The surface that this antibody Fv covers on the Vibrio Rho-binding antiterminator is built around a helix carrying both acidic and hydrophobic side chains, bordered by loops and largely polar strands. All structures and binding outcomes described here are computed predictions, and none comes from an experiment.

Target sequence: MVTCSQYDYIELACLFHLPVKLTLKNGLTYSGTAMDTLRNEHQQECIVLKNEQSEHLIETNALLMMEALSSHPHFTLIKFD

Starting Fv: VH: QVQLVQSGAEVKKPGSSVKVSCKASGGTFSNFGISWVRQAPGQGLEWMGWITPEYDSTNYAQKFQGRVIITADESSNTAYMELNSLKSEDTAVYYCAKFDDLFDEERGPPLNMAFDIWGQGTMVTVSS VL: DIVLTQTPLSLPVSLGDQASISCRSSQSRLSSHRRRYAHWYLQKPGQSPKLLIYKVSDRASGVPDRFSGSGSGTDFTLKISRVEAEDLGVYFCSQRFSTSLITFGAGTKLELK

Computed backbone of the complex, before any changes:
């Protein structure tokens, strides 16, 4: 049996297209819909976050926390190390 | 105990559209996702897309983006797959399949995304 | 594109034989924090596919313990310790690489010699 990691919640958010607020270790924040994960040109895993007319690729290693912006039973706040 | 029953076979002309239904019984429709997978005669399995009805969330394979529309009607426990602009290469058996999207509290979010229950298949023949 | 390569494509056996089927993915990674998961399905003639093994090695309900799955990284294997007549058919592996990318192997036909 494999224990769920904090990073598995990123995939859950993408699977259900959940609206989230991401706070990065550098203090920047982004809000939008979690859409998918992919690797950038440096082979780093990124979350694809979409809002009205922009898409952001945010390296998952740069995340400090992810906050749910909708009501659902899976999480309210995930803190990354 | 969940069962998936699909609509009957269809014969279509190139350029037309088809809409296949998948009715679920033996479970609450909002407790799982529905995926669509096709199989051309003598060929392997090809994933087309899925829907998670509780979240009204759809994901499509890139090959079918723009041609496929997957929807669900929770009141009738039925999912639909519509494929537009049909070509002879779309001749296939179309399956719906259930995947578990429930949260396992001890293990966290679902990690497997395996298709554990399949419909009986719907043959769609596109003849020129 | 990410490809799942199954080998062999045809596997003739006698009843009671051990069988082994390989599934290898191309060298793309989704996440450094997660393990890859392979799933295995059996499609008997005239039937829908049925789930045998999920998450690499977990047997689906009602699947006998002569079926086992293993592997890591890009290489996954399904083994049948003693083939029975009910095991004949086409075996497919699959993996999910993202929410919009699920791939099946081309299939391995397990058939009598």
């Amino acid at each position: 049996m494999v224990t769920c990691s904090q990073y598995d919640y990123i995939e859950l958010a993408c699977l259900f297209h959940l609206p989230v607020k991401l706070t990065l270790k550098n203090g920047l924040t982004y809000s939008g819909t979690a859409m998918d994960t992919l690797r950038n040109e440096h082979q780093q895993e990124c979350i694809v976050l979409k809002n009205e007319q922009s898409e952001h690729l945010i390296e998952t290693n740069a995340l400090l926390m992810m906050e749910a912006l909708s009501s659902h039973p899976h999480f309210t706040l995930i803190k990354f190390d | 105990q969940v069962q998936l029953v699909q609509s009957g076979a269809e014969v279509k002309k190139p350029g037309s559209s088809v809409k296949v239904s998948c009715k679920a019984s033996g479970g609450t429709f909002s407790n799982f996702g529905i995926s669509w997978v096709r199989q051309a005669p003598g060929q392997g399995l090809e994933w087309m897309g899925w829907i998670t009805p509780e979240y009204d969330s759809t994901n499509y394979a890139q090959k079918f983006q723009g041609r496929v529309i997957i929807t669900a009607d929770e009141s009738s426990n039925t999912a639909y797959m519509e494929l537009n602009s049909l070509k002879s290469e779309d001749t296939a058996v179309y399956y719906c399949a259930k995947f578990d999207d429930l949260f396992d509290e001890e293990r966290g979010p679902p990690l497997n995304m395996a298709f554990d229950i399949w419909g009986q298949g719907t043959m769609v023949t596109v003849s020129s | 594109d990410i490809v799942l390569t199954q080998t062999p494509l045809s596997l003739p056996v006698s009843l009671g034989d051990q069988a082994s089927i390989s599934c290898r993915s191309s060298q793309s990674r989704l996440s450094s924090h997660r393990r890859r998961y392979a799933h295995w399905y059996l499609q008997k003639p005239g039937q829908s596919p049925k789930l045998l093994i999920y998450k690499v090695s977990d047997r689906a309900s009602g699947v006998p313990d002569r079926f086992s799955g293993s592997g890591s990284g890009t290489d996954f294997t399904l083994k049948i310790s003693r083939v029975e007549a009910e095991d004949l058919g086409v075996y497919f592996c699959s993996q999910r690489f993202s929410t919009s990318l699920i791939t099946f192997g081309a299939g391995t036909k397990l058939e009598l010699k």

Binder residues are marked HC for the heavy chain or LC for the light chain and numbered sequentially along each; unmarked residues are the target's. At the start, CDR-H2 covers Leu15 through Leu18, while CDR-H3 lies along Asp8, Tyr9 and Leu12 and reaches Phe16. LC Arg34 and LC Arg96 pair with Glu11, and CDR-L3 hydrogen-bonds to Asp36.

The first round makes HC Asp101Tyr, and predicted binding is greatly improved. The aspartate rests against Phe16 alone, whereas the tyrosine covers both Leu15 and Phe16. An aromatic ring probably suits these nonpolar neighbours better than a carboxylate, which is costly to withdraw from water. HC Asn59 also gains a hydrogen bond to the Leu15 backbone. The mutation is carried forward.

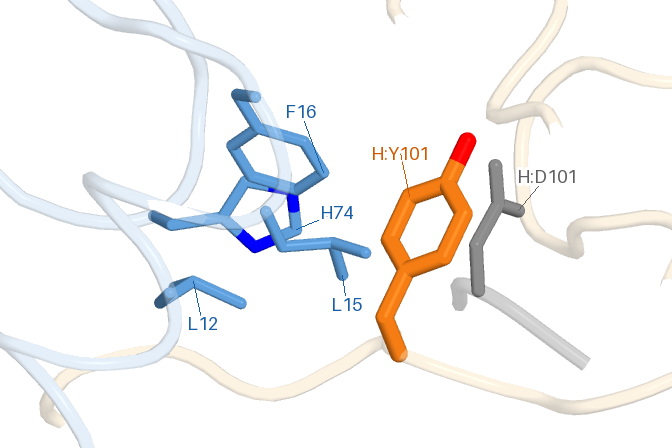
HC Asp101Tyr, with the old side chain gray, the new one orange and target residues Leu12, Leu15, Phe16 and His74 blue. Each close-up shows one of several predicted models, with close polar atoms joined by dashes; the discussion ignores those that don't recur across predictions.

With LC Ser98Thr, the modelled interaction gets much weaker than in the best design so far. Serine hydrogen-bonds to Asp36, but threonine only grazes Asp36 and Thr37. Although the hydroxyl survives, the added methyl may keep it from pointing toward the carboxylate. Serine stays.

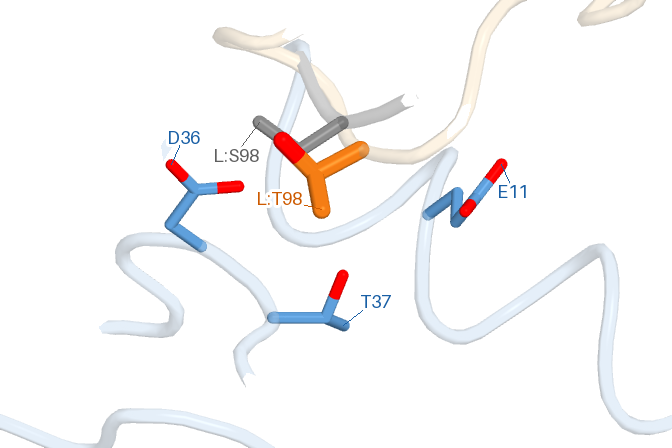
LC Ser98Thr beside Glu11, Asp36 and Thr37.

HC Ser57Phe, LC Arg34Met and LC Thr99Gln together are expected to hurt badly. The original residues supply hydrogen bonds to partners including His17 and Asp36, and the arginine forms salt bridges with Glu11 and Glu45. No reliable bound structure emerges for the variant, so its contacts are unknown and no single mutation can be blamed. All three are dropped.

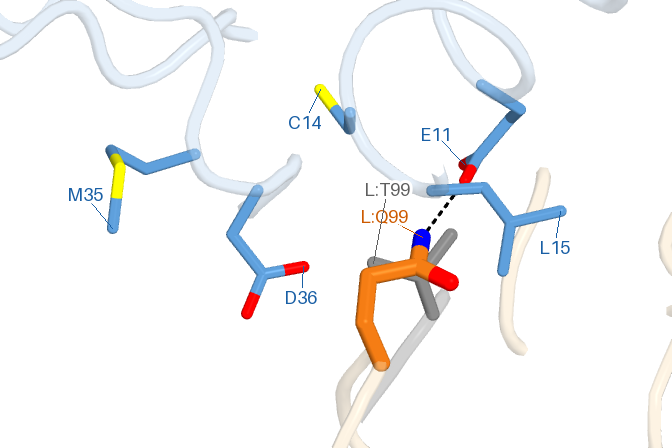
LC Thr99Gln with Cys14, Leu15, Met35 and Asp36.

HC Tyr101Phe reduces predicted binding. Both rings lie against Leu15 and Phe16, so the contacts do not explain why the hydroxyl matters. Tyrosine is retained.

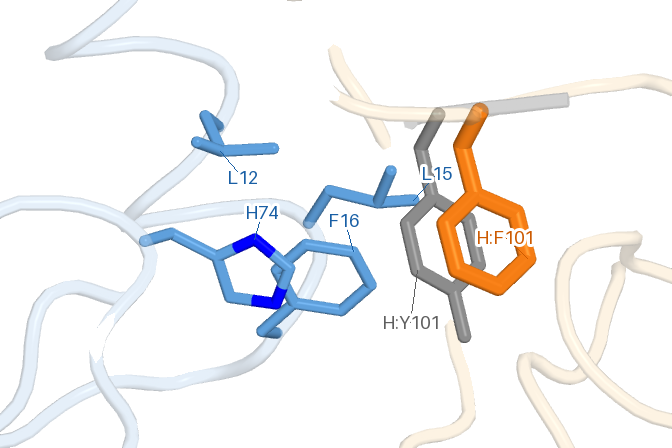
HC Tyr101Phe near Leu12, Leu15, Phe16 and His74.

The next round combines HC Tyr101Phe with LC Arg29Lys and LC Thr99Glu, and predicted binding is weaker. Here the phenylalanine touches only Phe16, while the lysine preserves a backbone hydrogen bond to Arg39. The glutamate keeps threonine's contacts with Cys14 and Leu15 but brings a negative charge close to Glu11, and LC Ser98 loses its bond to Asp36. Repulsion may contribute, though the heavy-chain mutation is unfavorable even alone. The set is discarded.

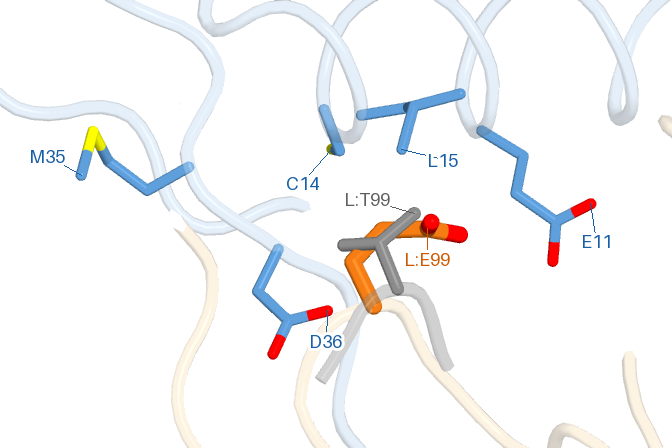
LC Thr99Glu among Glu11, Cys14, Leu15 and Asp36.

HC Ser57Tyr is expected to reduce affinity sharply. Serine fits against Phe16 and hydrogen-bonds to His17 and the Leu15 backbone; with tyrosine, the Fv cannot be placed on the target with confidence. The earlier variant with phenylalanine here behaves the same way, suggesting that there is no room for a ring. Serine remains.

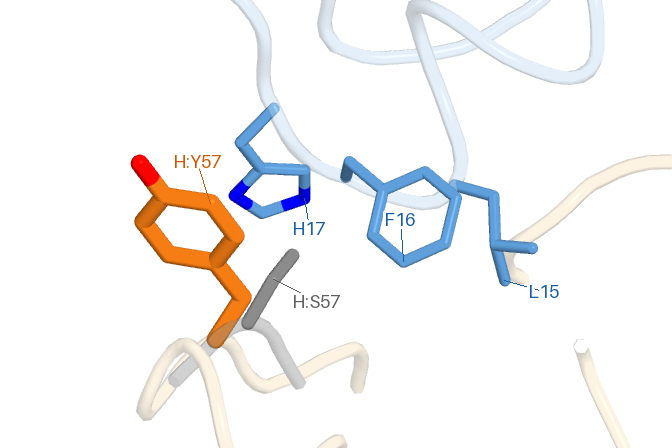
HC Ser57Tyr next to Leu15, Phe16 and His17.

Predicted binding is far weaker after HC Asn59Asp, which is not kept. The asparagine amide can donate a hydrogen bond to the Leu15 backbone. Aspartate has almost the same shape but no side-chain donor, a likely reason that it loses this bond and merely brushes His17.

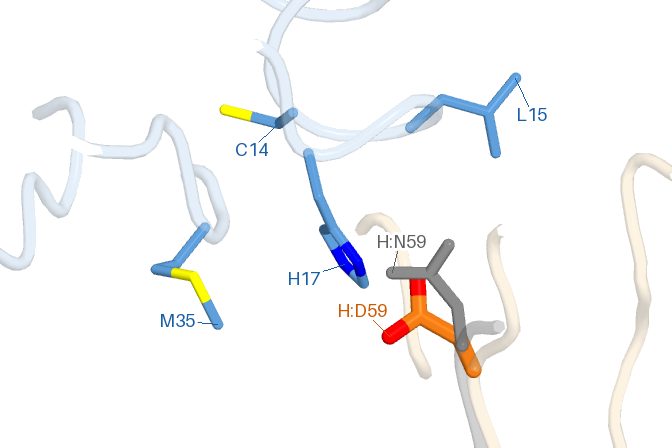
HC Asn59Asp with Cys14, Leu15, His17 and Met35.

HC Ser57Ala leaves predicted binding essentially unchanged. Alanine gives up both of serine's hydrogen bonds and nestles against Phe16 and His17. Small size therefore seems to matter more here than the hydroxyl does. The best design so far keeps its serine.

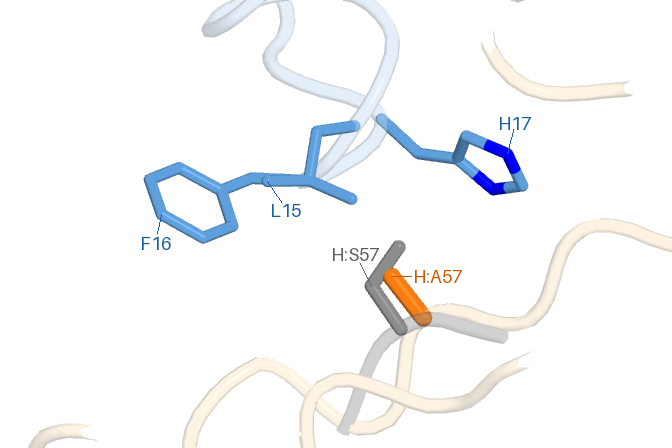
HC Ser57Ala beside Leu15, Phe16 and His17.

LC Ser98Leu is expected to hurt considerably and is set aside. Leucine cannot replace serine's hydrogen bond to Asp36 and makes only glancing contact there, while neighbouring LC Thr99 loses touch with Cys14. Taken with the threonine result, this points to a need for a small, precisely placed donor.

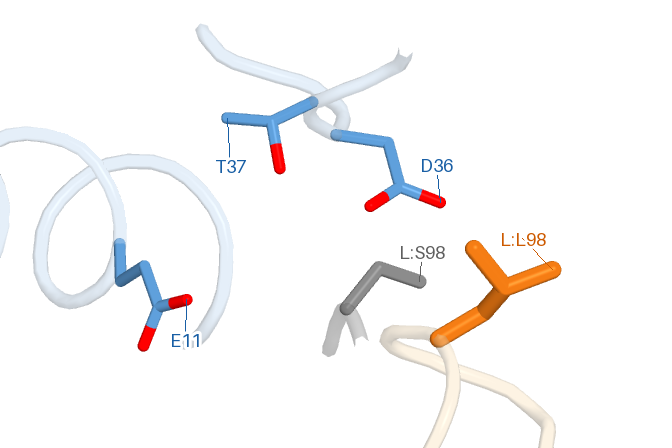
LC Ser98Leu near Glu11, Asp36 and Thr37.

With LC Thr99Val, the modelled interaction gets stronger. Valine exchanges a hydroxyl for a methyl, keeping the contacts with Cys14 and Leu15 and resting against Asp36 instead of hydrogen-bonding to it. A better nonpolar fit appears to outweigh both that bond and a lost salt bridge between LC Arg34 and Glu11. Valine joins the best design so far.

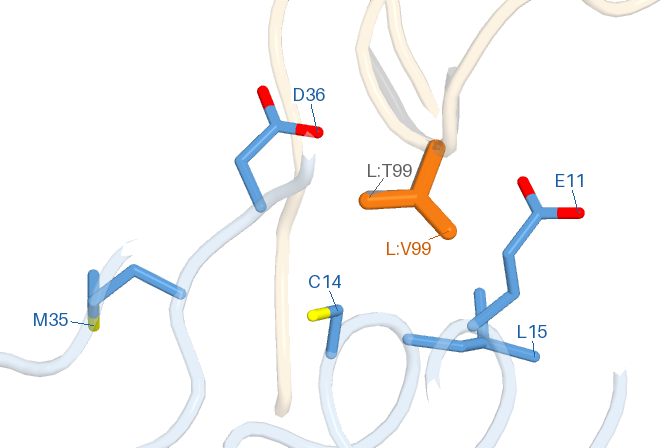
LC Thr99Val among Glu11, Cys14, Leu15 and Asp36.

LC Val99Leu is expected to reduce affinity. Leucine touches the same three residues and adds a backbone hydrogen bond to Asp36, but HC Ser57 loses its bond to His17 and HC Asn59 its bond to Leu15. The longer side chain may nudge the target out of register with CDR-H2. Valine stays.

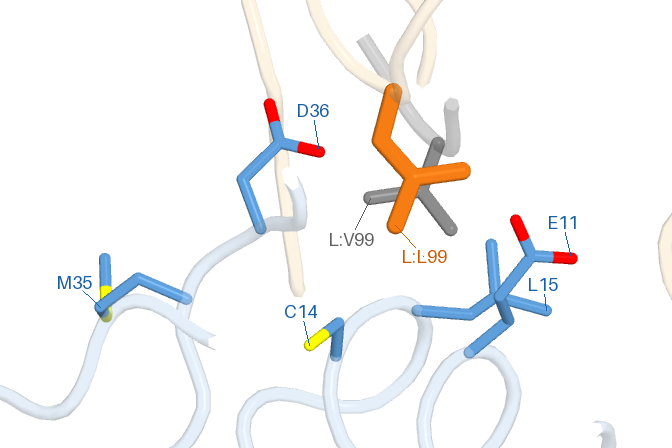
LC Val99Leu with Cys14, Leu15, Met35 and Asp36.

A round of HC Glu105Pro, HC Pro109Phe and HC Leu111Lys is expected to enhance affinity. At HC position 109, a proline touching Asp8 gives way to a ring lying on Leu12 and Leu15. HC Lys111 gives up leucine's contacts with Asp8, Glu11 and Leu12, and HC Pro105 skims Ser5 and Tyr9, where glutamate had no lasting contact. HC Phe103 and LC Arg35 also gain contact with Asp8. Covering the two target leucines is a plausible source of the gain, but this round cannot apportion credit. All three mutations are carried forward.

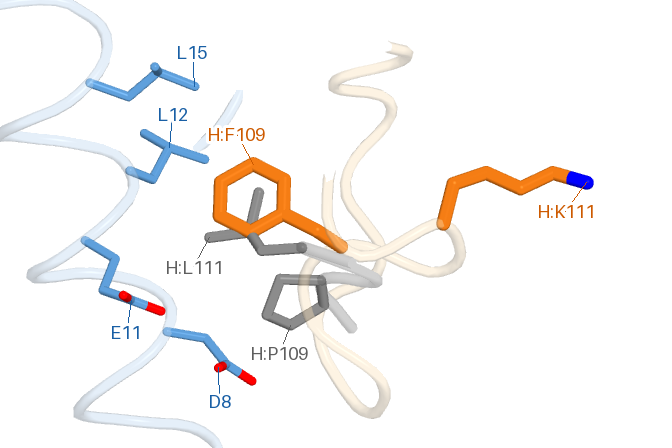
HC Pro109Phe and HC Leu111Lys with Asp8, Glu11, Leu12 and Leu15, the old binder laid onto the new pose.

LC Leu30Thr makes no appreciable difference to predicted binding and is not adopted. Either side chain only just reaches Arg39, as might be expected of a tolerant position at the rim.

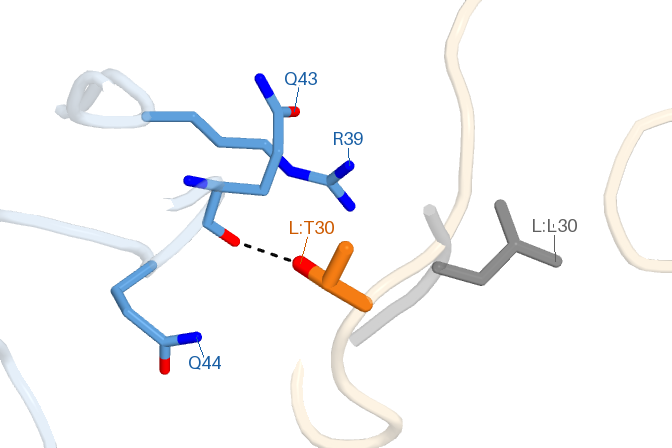
LC Leu30Thr near Arg39, Gln43 and Gln44, with the old binder superimposed on the new pose.

When HC Tyr55Phe, LC Arg29Pro and LC Arg35Gly are made together, predicted binding is about the same. The phenylalanine keeps Phe16 but loses Leu18, the proline forfeits a backbone hydrogen bond to Arg39, and the glycine removes a salt bridge with Asp8. Neighbours may compensate, since LC Ser28 now bonds to Arg39 through its backbone and LC Arg34 pairs with Asp8. None of the three is kept.

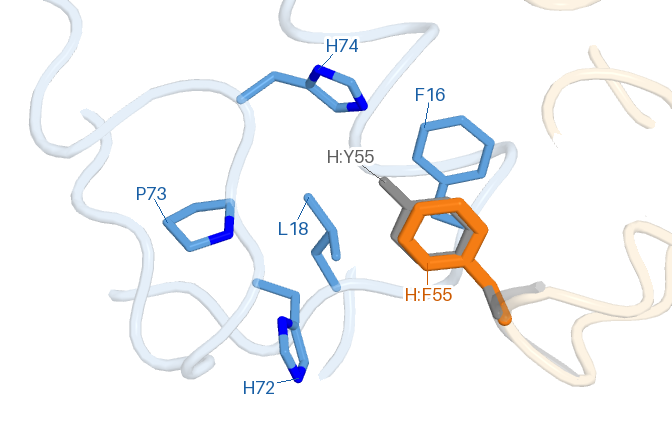
HC Tyr55Phe with Phe16, Leu18, His72, Pro73 and His74.

HC Phe109Glu weakens the modelled interaction. The ring's contacts with Leu12 and Leu15 disappear, and the new carboxylate sits close to Asp8. Lost packing and charge repulsion probably both count, and phenylalanine is retained.

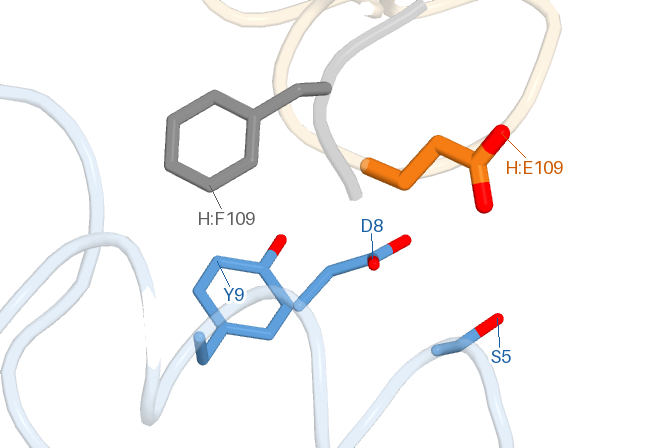
HC Phe109Glu beside Ser5, Asp8 and Tyr9, with the old binder overlaid on the new pose.

LC Phe97Leu is expected neither to help nor to hurt. Phenylalanine has only marginal contact with Thr37 and leucine has no persistent partner, so little seems to be at stake. The best design so far stands.

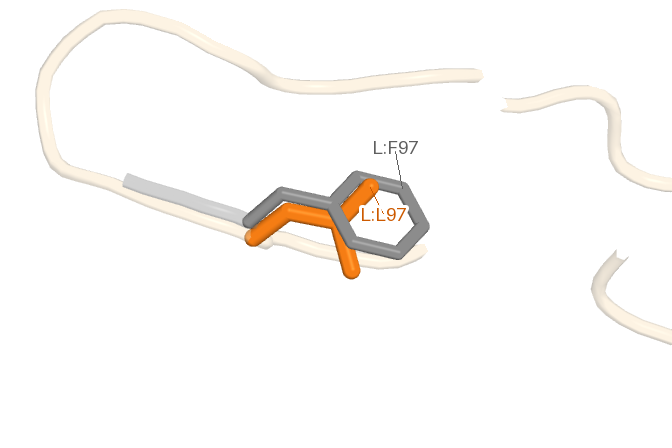
LC Phe97Leu, with no target residue near enough to be drawn.

With HC Thr58Ala, HC Phe109Pro and HC Met113Ile, predicted binding is reduced. The alanine loses threonine's backbone hydrogen bond to His17, the proline meets Asp8 and Tyr9 instead of Leu12 and Leu15, and the isoleucine lacks methionine's contact with Leu15. Thinner coverage of Leu15 is a reasonable explanation, although the three effects cannot be separated. The combination is dropped.

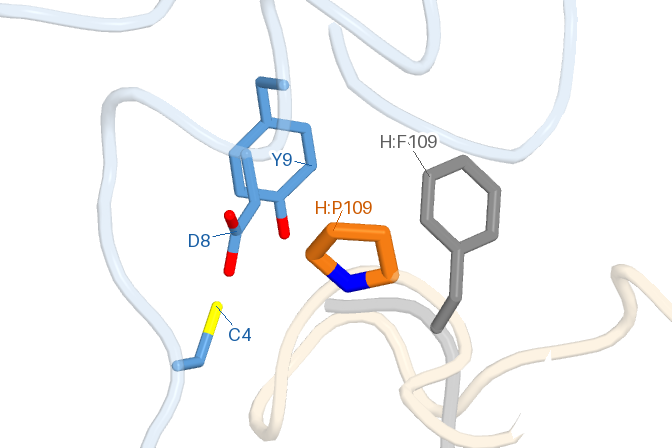
HC Phe109Pro near Cys4, Asp8 and Tyr9, the old binder laid onto the new pose.

HC Ser57Asn is expected to hurt. Asparagine still touches Phe16, but trades serine's hydrogen bonds to Leu15 and His17 for one to the Phe16 backbone. This fits a cramped site that accepts alanine, resists a medium side chain and excludes a ring. Serine is kept.

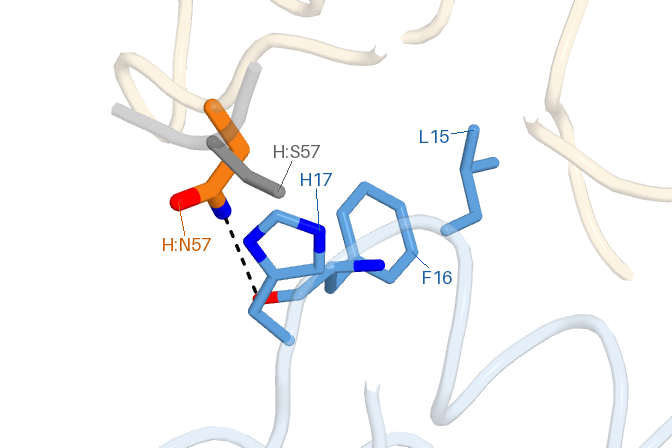
HC Ser57Asn with Leu15, Phe16 and His17.

The best design overall carries HC Asp101Tyr, HC Glu105Pro, HC Pro109Phe, HC Leu111Lys and LC Thr99Val. Its interface is modelled with confidence, and its predicted binding is far stronger than that of the starting Fv.

Final Fv: VH: QVQLVQSGAEVKKPGSSVKVSCKASGGTFSNFGISWVRQAPGQGLEWMGWITPEYDSTNYAQKFQGRVIITADESSNTAYMELNSLKSEDTAVYYCAKFDYLFDPERGFPKNMAFDIWGQGTMVTVSS VL: DIVLTQTPLSLPVSLGDQASISCRSSQSRLSSHRRRYAHWYLQKPGQSPKLLIYKVSDRASGVPDRFSGSGSGTDFTLKISRVEAEDLGVYFCSQRFSVSLITFGAGTKLELK

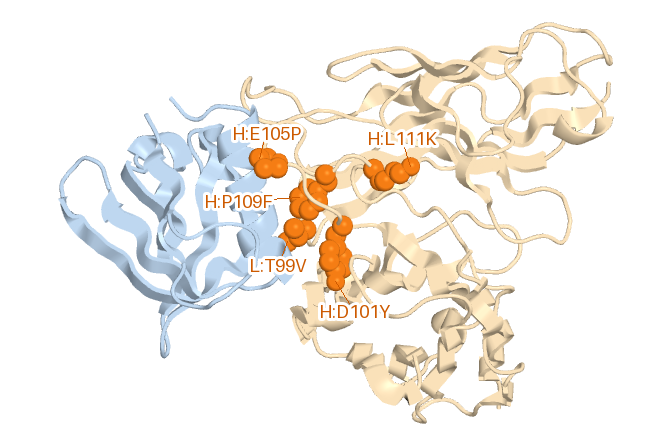
The whole final complex, with the target pale blue, the binder pale orange and side chains that differ from the start as orange spheres.

On this target, the predictions favor a close nonpolar cover over Leu12, Cys14, Leu15 and Phe16. Tyrosine is the preferred residue of those tried at HC 101, phenylalanine at HC 109, and compact valine at LC 99. Around this patch they favor well-placed donors, with HC Asn59 facing the Leu15 backbone and LC Ser98 facing Asp36, and a side chain as small as serine or alanine at HC 57. Light-chain arginines pair with Asp8, Glu11 and Glu45, though none is tested alone, while LC 30 and LC 97 tolerate the substitutions tried. The predictions disfavor added bulk at HC 57, LC 98 and LC 99, and carboxylates that replace a donor, lie on the hydrophobic patch or approach Asp8 and, probably, Glu11.